Mutational analysis of a minibinder against cytochrome P460

The target was bacterial cytochrome P460, with the sequence: MKRRLTLSAAVLGVTTAFAGADQVPYPQGYRNWVHVKSMVIQEGHPLFASFGGIHHIYGNAKAIAGYEAGRFEDGAVIVFDLLEAQADGHALVEGPRKVLGVMHKDARRYAATGGWGFEGFAGGDPKQRVVGENAKTACFDCHASQAGHDYVFSRKRDR

The starting binder had the sequence: DDLEKDFKKLKKLMEELQKAMEKGKDPKKVYKIIDKIEKLLDKIQKKDNSEEIQEIKHWFKFLKVMIENNDKAQ

Here is the predicted structure of the unmutated complex.
Amino acid sequence: MKRRLTLSAAVLGVTTAFAGADQVPYPQGYRNWVHVKSMVIQEGHPLFASFGGIHHIYGNAKAIAGYEAGRFEDGAVIVFDLLEAQADGHALVEGPRKVLGVMHKDARRYAATGGWGFEGFAGGDPKQRVVGENAKTACFDCHASQAGHDYVFSRKRDR
Amino acid sequence: DDLEKDFKKLKKLMEELQKAMEKGKDPKKVYKIIDKIEKLLDKIQKKDNSEEIQEIKHWFKFLKVMIENNDKAQ
């Protein structure tokens, strides 16, 4: 008796298609995109308890062009990939993924938030969205301080 | 300097938040700690509105939303 509304599969399929209209897409294949930068947050940092680990920034081709131009066109995607840092002797190696953050540029769809959609996936799981409808208060209000860089905090090194 | 003391207090509050979340027994305590952290971040920002401080606030707001959505997800 655990088949609660078998129509859920069809509804889930419709919901996924409908959710894709305004929801930020999961960045399929992002690990093949351009690596922009990395950072290790270690013990002693004020946010270590929650954001400690190794994180990487990735950008698709349009995002890379946007970093260089200082303005991002529609379809630019920037990914924040946070993993646990695990000691292995005198090395730090990547552990389990903690969260995957995504910024997706679409000036029309995300007009209320500077043309950027914001989302996070807990554990990197495409089914575990952590921002949802709260993009303005959770993400954009802080990103508004970066209006001079098209609302992007990260910077790309030239070399 | 007062800012260094504020950062140490922030680190301590973040650790308290993590412990309260791991125990899972008192959601009211979790949100009380969140309120303290937000007030401290606002205080820090008034003293130092650098990009580093703005980024720290951004990451904390992100964490707060994750906590809130986890509560809604049951």

All structures and effects reported here were computed, not measured, with each effect resting on how a predicted interface scored.

In round 1, Val65Ala was predicted to be neutral. Val65, on binder helix 3, had rested against target Val131 and Ala138, whereas alanine only grazed target Val130 and Ala138. The extra bulk of valine apparently contributed little, and the starting design remained the running best.

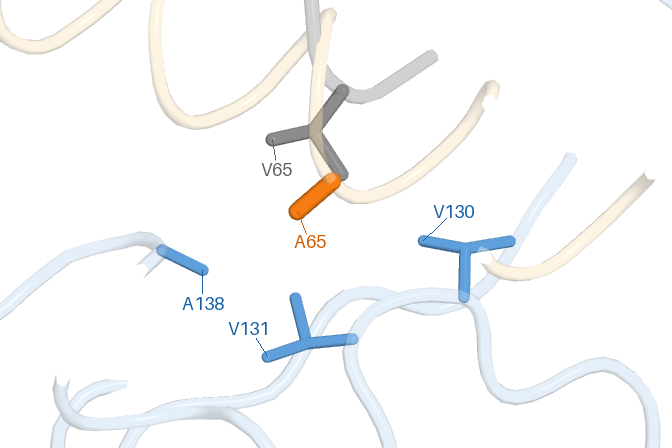
Val65Ala beside target Val130, Val131 and Ala138, with the old side chain gray, the new one orange and target residues blue. Throughout, dashed lines are the polar contacts of just the one model drawn; a bond that most other predictions lack is treated as absent in the text.

Round 2 tested Gln18Ala, which scored about level with the running best and was not kept. Gln18, on helix 1, had only brushed target Ala49 and Ser50, consistent with a peripheral role, although the variant could not be placed reliably on the target.

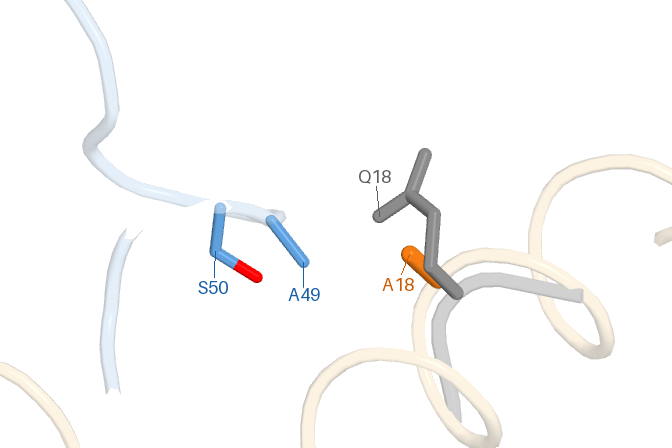
Gln18Ala near target Ala49 and Ser50.

Leu10Gln, in round 3, was disfavored by the calculation and discarded. Leu10 of helix 1 had lain against target Pro46, and the variant's binding mode was uncertain. A polar amide is probably a poorer partner than leucine for the nonpolar proline ring.

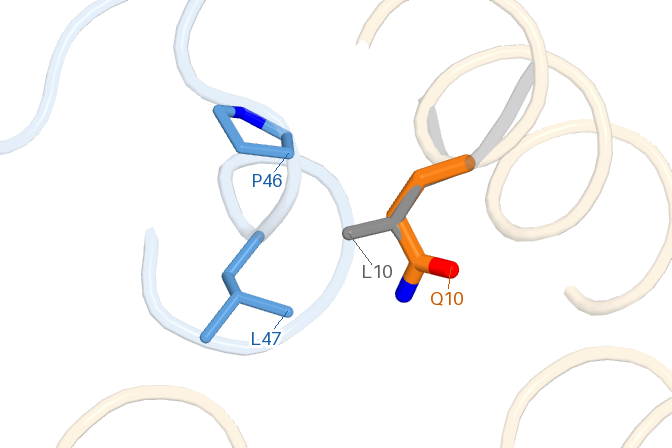
Leu10Gln, overlaid on the earlier pose, with target Pro46 and Leu47.

With Met66Arg in round 4, predicted affinity decreased, and the mutation was dropped. Met66, on helix 3, had covered target Val130. No dependable pose emerged for the variant, but a charged group would plausibly be unwelcome on this hydrophobic patch.

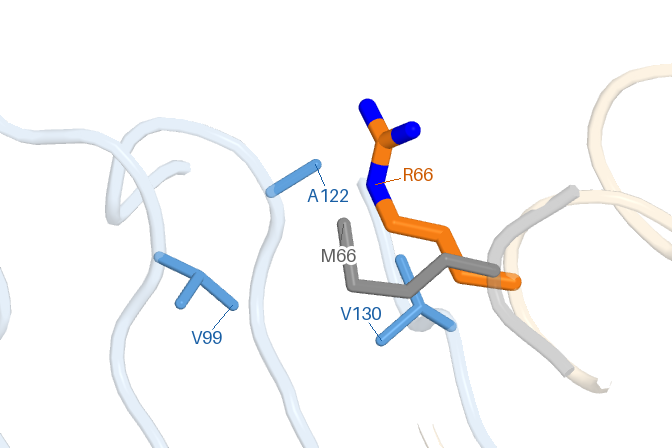
Met66Arg, overlaid on the earlier pose, with target Val99, Ala122 and Val130.

Round 5 introduced Glu55Asp/Phe60Tyr, which scored below the running best and was set aside. On helix 3, Glu55 had leaned on target Phe153, while Phe60 scarcely reached target Phe51. The variant's placement was unresolved, and either the shorter acid or the added hydroxyl could have been responsible.

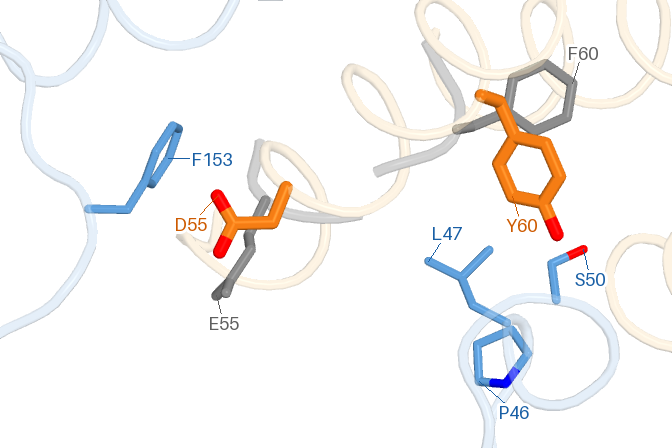
Glu55Asp/Phe60Tyr, overlaid on the earlier pose, with target Pro46, Leu47, Ser50 and Phe153.

In round 6, Glu51Met/Val65Ala was favored by the calculation and became the running best. Binder Glu51, on helix 3, had formed a salt bridge with target Arg155, whereas Met51 found no consistent partner. Ala65 sat against target Ala138. The pose shifted, and the binder lost both the contact of Leu63 with target Ser50 and the hydrogen bond from Asn69 to the target Val130 backbone. Since Val65Ala alone had been neutral, the gain presumably came from Glu51Met or from the combination, but the contacts did not explain it.

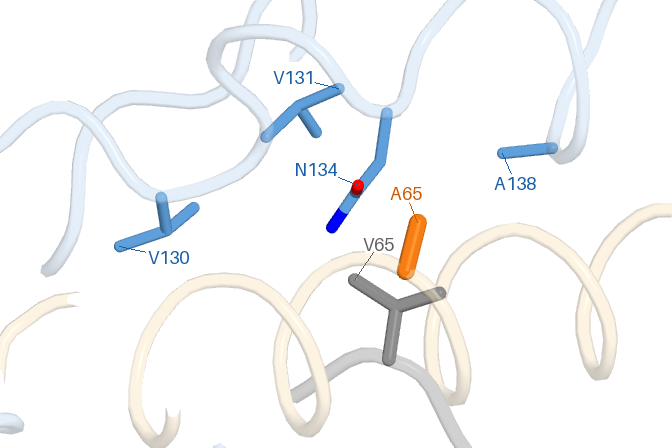
Val65Ala with target Val130, Val131, Asn134 and Ala138.

Ala73Met, in round 7, left predicted affinity essentially unchanged and was not adopted. Near the end of helix 3, Ala73 had touched target Thr15, but methionine made no lasting contact. This position seemed to matter little.

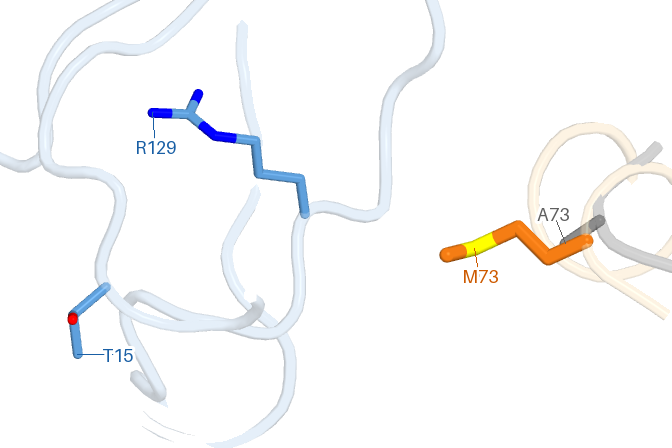
Ala73Met near target Thr15 and Arg129.

Round 8 tested Trp59Met, which scored far above the running best and replaced it. Trp59, in the middle of helix 3, had occupied a hydrophobic site formed by target Leu47, Phe51 and Phe80. Methionine retained these partners and also reached target Ile41. Nearby, binder Gln54 gained a hydrogen bond to target Gln146 and a contact with target Phe153, and binder Glu55 formed a salt bridge with target Lys37. The slimmer, flexible side chain probably fitted better than the rigid indole, allowing the neighboring turn of helix to settle against the target.

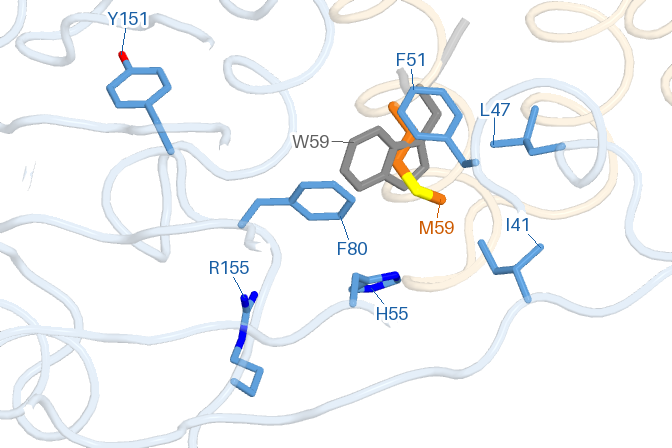
Trp59Met among target Ile41, Leu47, Phe51, His55 and Phe80.

In round 9, Met14Tyr/Lys64His was predicted to be strongly deleterious and was rejected. Met14, on helix 1, had rested on target Leu47, while Lys64, on helix 3, had no regular partner. The variant lacked a well-defined pose. Crowding of target Leu47 by the tyrosine ring was one possible cause, though neither mutation was tested alone.

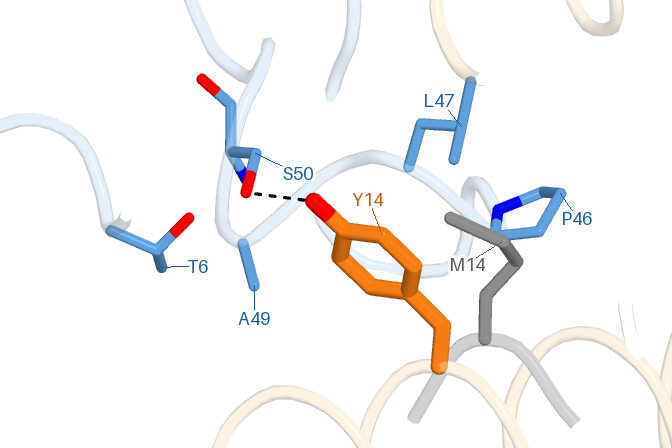
Met14Tyr with target Pro46, Leu47, Ala49 and Ser50.

Met59Trp/Phe60Ile, in round 10, was far inferior by the score and was not retained. Met59 had filled the site lined by target Ile41, Leu47, Phe51 and Phe80, and Phe60 had only skimmed target Phe51. No reliable complex was predicted. Restoring tryptophan reversed the gain of round 8 and probably accounted for much of the loss, leaving the share of Phe60Ile unknown.

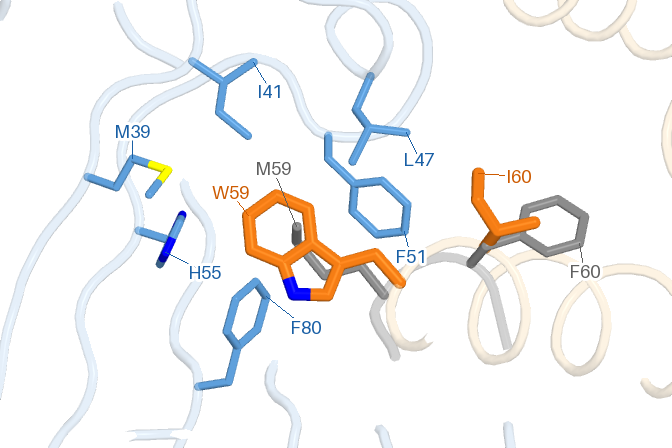
Met59Trp/Phe60Ile with target Ile41, Leu47, Phe51 and Phe80.

Predicted affinity decreased sharply with Leu10Glu/Ile56His in round 11, and the pair was discarded. Leu10 had contacted target Pro46, and Ile56, on helix 3, had contacted target His45 and Leu47. The variant could not be positioned with confidence. Both mutations put polar groups against a largely nonpolar target loop, which may explain the result and agreed with round 3, although their effects could not be separated.

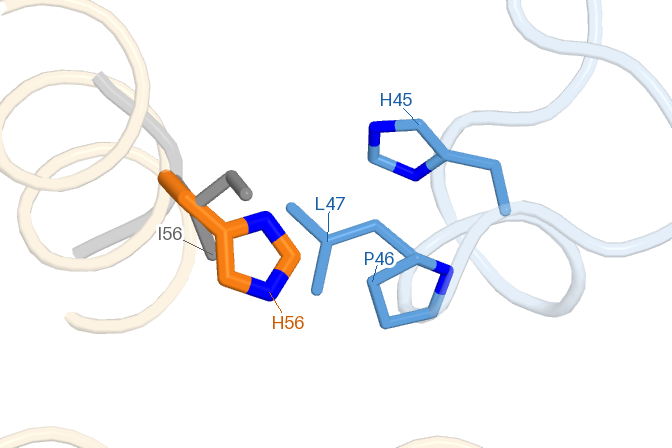
Ile56His, overlaid on the earlier pose, with target His45, Pro46 and Leu47.

Round 12 introduced Glu15Val, which was disfavored by the calculation and dropped. Glu15, on helix 1, had lain close to the like charge of target Glu43. Valine removed this apparent repulsion and lightly touched target Ala49, so the contacts did not account for the decline. The lower helix propensity of valine may have contributed.

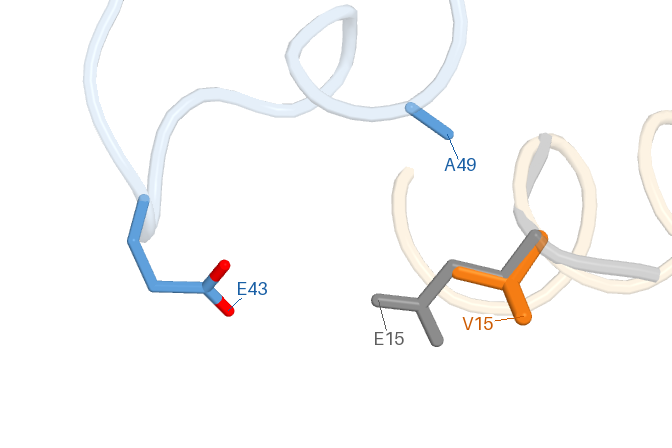
Glu15Val near target Glu43 and Ala49.

In round 13, Phe62Tyr scored far below the running best and was rejected. Phe62, on helix 3, had sat in a pocket formed by target Phe51, Val99, Gly101, Gly120 and Val131. Tyrosine made only glancing contact with target Val131 and Cys139. Because the residues differ by just a hydroxyl, the pocket likely offered neither room nor a hydrogen-bond partner for that group.

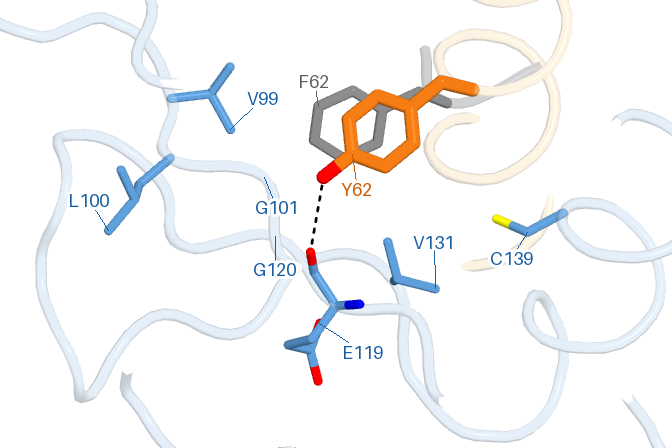
Phe62Tyr with target Val99, Gly101, Gly120, Val131 and Cys139.

Lys61Ser/Phe62Glu, in round 14, was also predicted to be strongly deleterious and was not kept. Lys61, on helix 3, had extended over target Ala138 and Cys142, next to the pocket holding Phe62. The variant had no credible pose. Burying a carboxylate in that nonpolar pocket would be costly, and serine would cover less surface than lysine, so both mutations may have contributed.

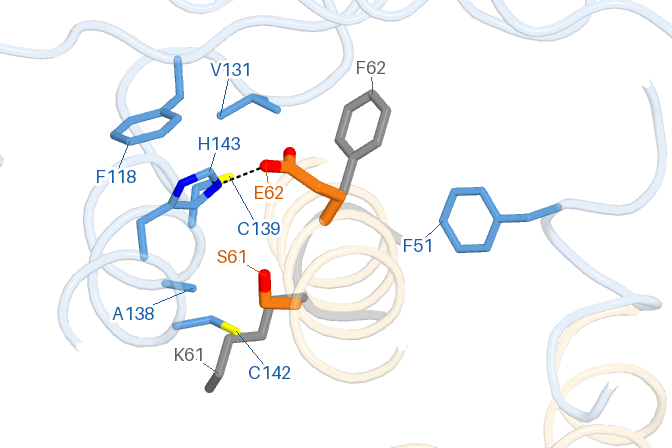
Lys61Ser/Phe62Glu with target Phe51, Val131, Ala138 and Cys142.

Round 15 tested Phe62Leu/Leu63Phe, which the calculation strongly disfavored, leaving the running best unchanged. Both original residues had contacted target Phe51, and the position of the swapped variant was uncertain. Since overall composition was preserved, shape appeared to matter as well as hydrophobicity. Leucine may have underfilled the pocket, or the new ring at binder position 63 may have crowded target Phe51.

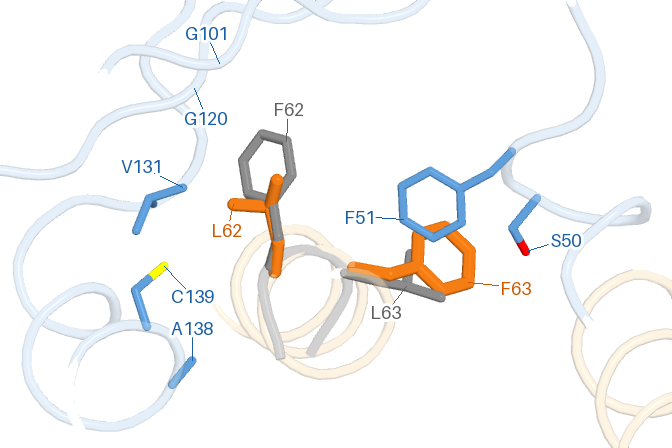
Phe62Leu/Leu63Phe with target Ser50, Phe51, Gly101, Gly120 and Val131.

With Ile56Trp/Ala65Leu in round 16, predicted affinity decreased greatly, and the variant was set aside. Trp56 contacted target Pro46 and Leu47 where Ile56 had contacted His45 and Leu47. Leu65 spread over target Val130, Val131, Asn134 and Ala138, where alanine had touched only Val131. The pose shifted, bringing binder Met14, Leu17 and Gln18 against target Pro46, Ala49 and Phe48, respectively. Binder Leu10 left target Pro46, and binder Lys11 lost its salt bridge with target Glu43 and its contact with Gly44. One or both larger side chains probably pushed the binder into a poorer fit despite the new contacts.

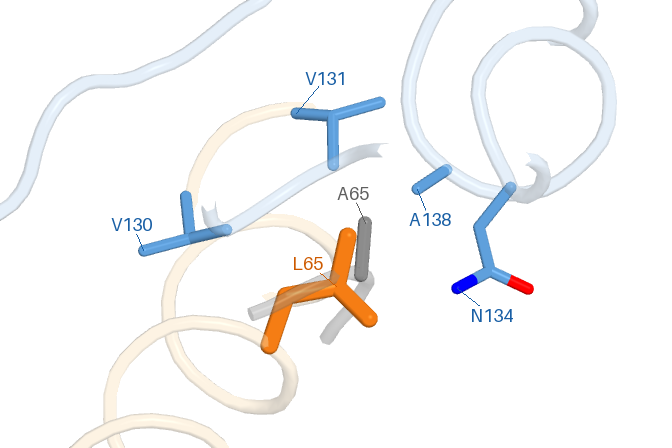
Ala65Leu with target Val130, Val131, Asn134 and Ala138.

In round 17, Lys61Tyr was superior by the score and became the running best. Tyrosine lay against the same target residues as lysine, Ala138 and Cys142. With no new partner to explain the gain, the likeliest interpretation was that a flat ring covered these small, nonpolar side chains better than a flexible, charged chain did.

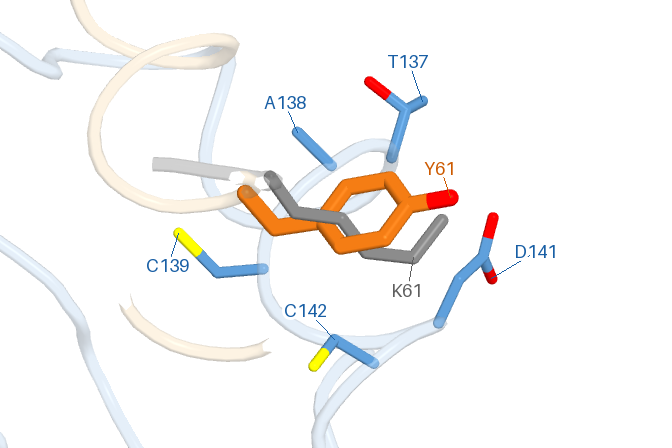
Lys61Tyr with target Thr137, Ala138, Asp141 and Cys142.

Round 18 introduced Glu52Tyr/His58Ser, which was predicted to be neutral and was not adopted. On helix 3, Glu52 had lacked a stable partner, and tyrosine only brushed target His45 and Pro46. Ser58 kept the contact that His58 had made with target Phe153, but lost the hydrogen bond and packing with target His143. Binder Gln54 gained a hydrogen bond to target Ser145, and binder Glu55 came against target Phe153. Conversely, binder Met51, Phe62 and Asn69 lost interactions they had by then formed with target Arg155, Phe80 and the Val130 backbone, respectively. These gains and losses may have roughly cancelled.

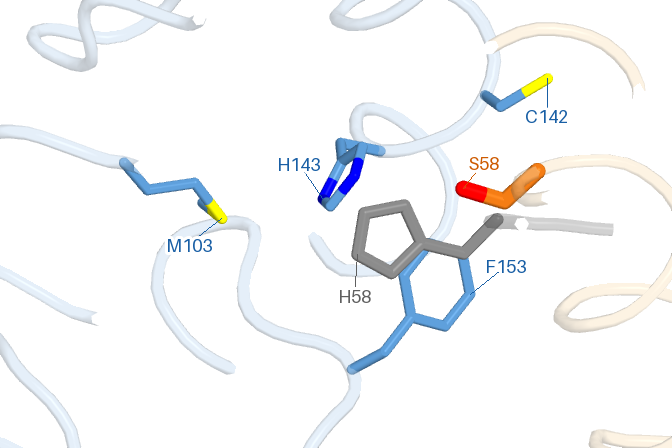
His58Ser with target Met103, Cys142, His143 and Phe153.

The best design overall was that of round 17, carrying Glu51Met/Trp59Met/Lys61Tyr/Val65Ala. It scored far above the starting binder, and its interface was predicted with confidence.

Its sequence was: DDLEKDFKKLKKLMEELQKAMEKGKDPKKVYKIIDKIEKLLDKIQKKDNSMEIQEIKHMFYFLKAMIENNDKAQ

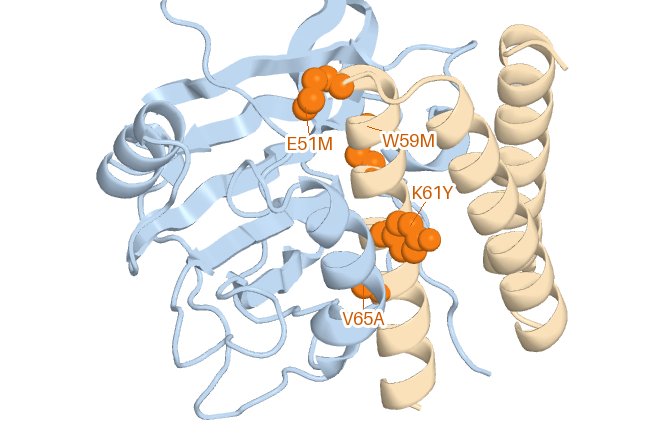
The final complex, with the target pale blue, the binder pale orange and the side chains that differ from the start as orange spheres.

Taken together, the predictions favored a hydrophobic interface centered on binder helix 3. Position 62 was best served by phenylalanine in the pocket around target Phe51, Val99 and Val131, and position 59 by methionine rather than tryptophan among target Ile41, Leu47, Phe51 and Phe80. Tyrosine at position 61 suited target Ala138 and Cys142, and methionine at position 66 suited target Val130. The calculation also supported keeping aliphatic side chains at binder positions 10, 14 and 56 against the target loop from His45 to Leu47, although only position 10 was tested alone.

At the margins, binder Lys11, Gln54 and Glu55 provided modelled polar links to target Glu43, Gln146 and Lys37, respectively. Binder position 51 accepted methionine in place of a salt-bridging glutamate, position 65 accepted alanine or valine, and positions 18 and 73 appeared permissive. The predictions argued against polar or charged groups on the nonpolar patches, even a single hydroxyl at position 62, against valine in place of Glu15, and against enlarging positions 56 and 65 together.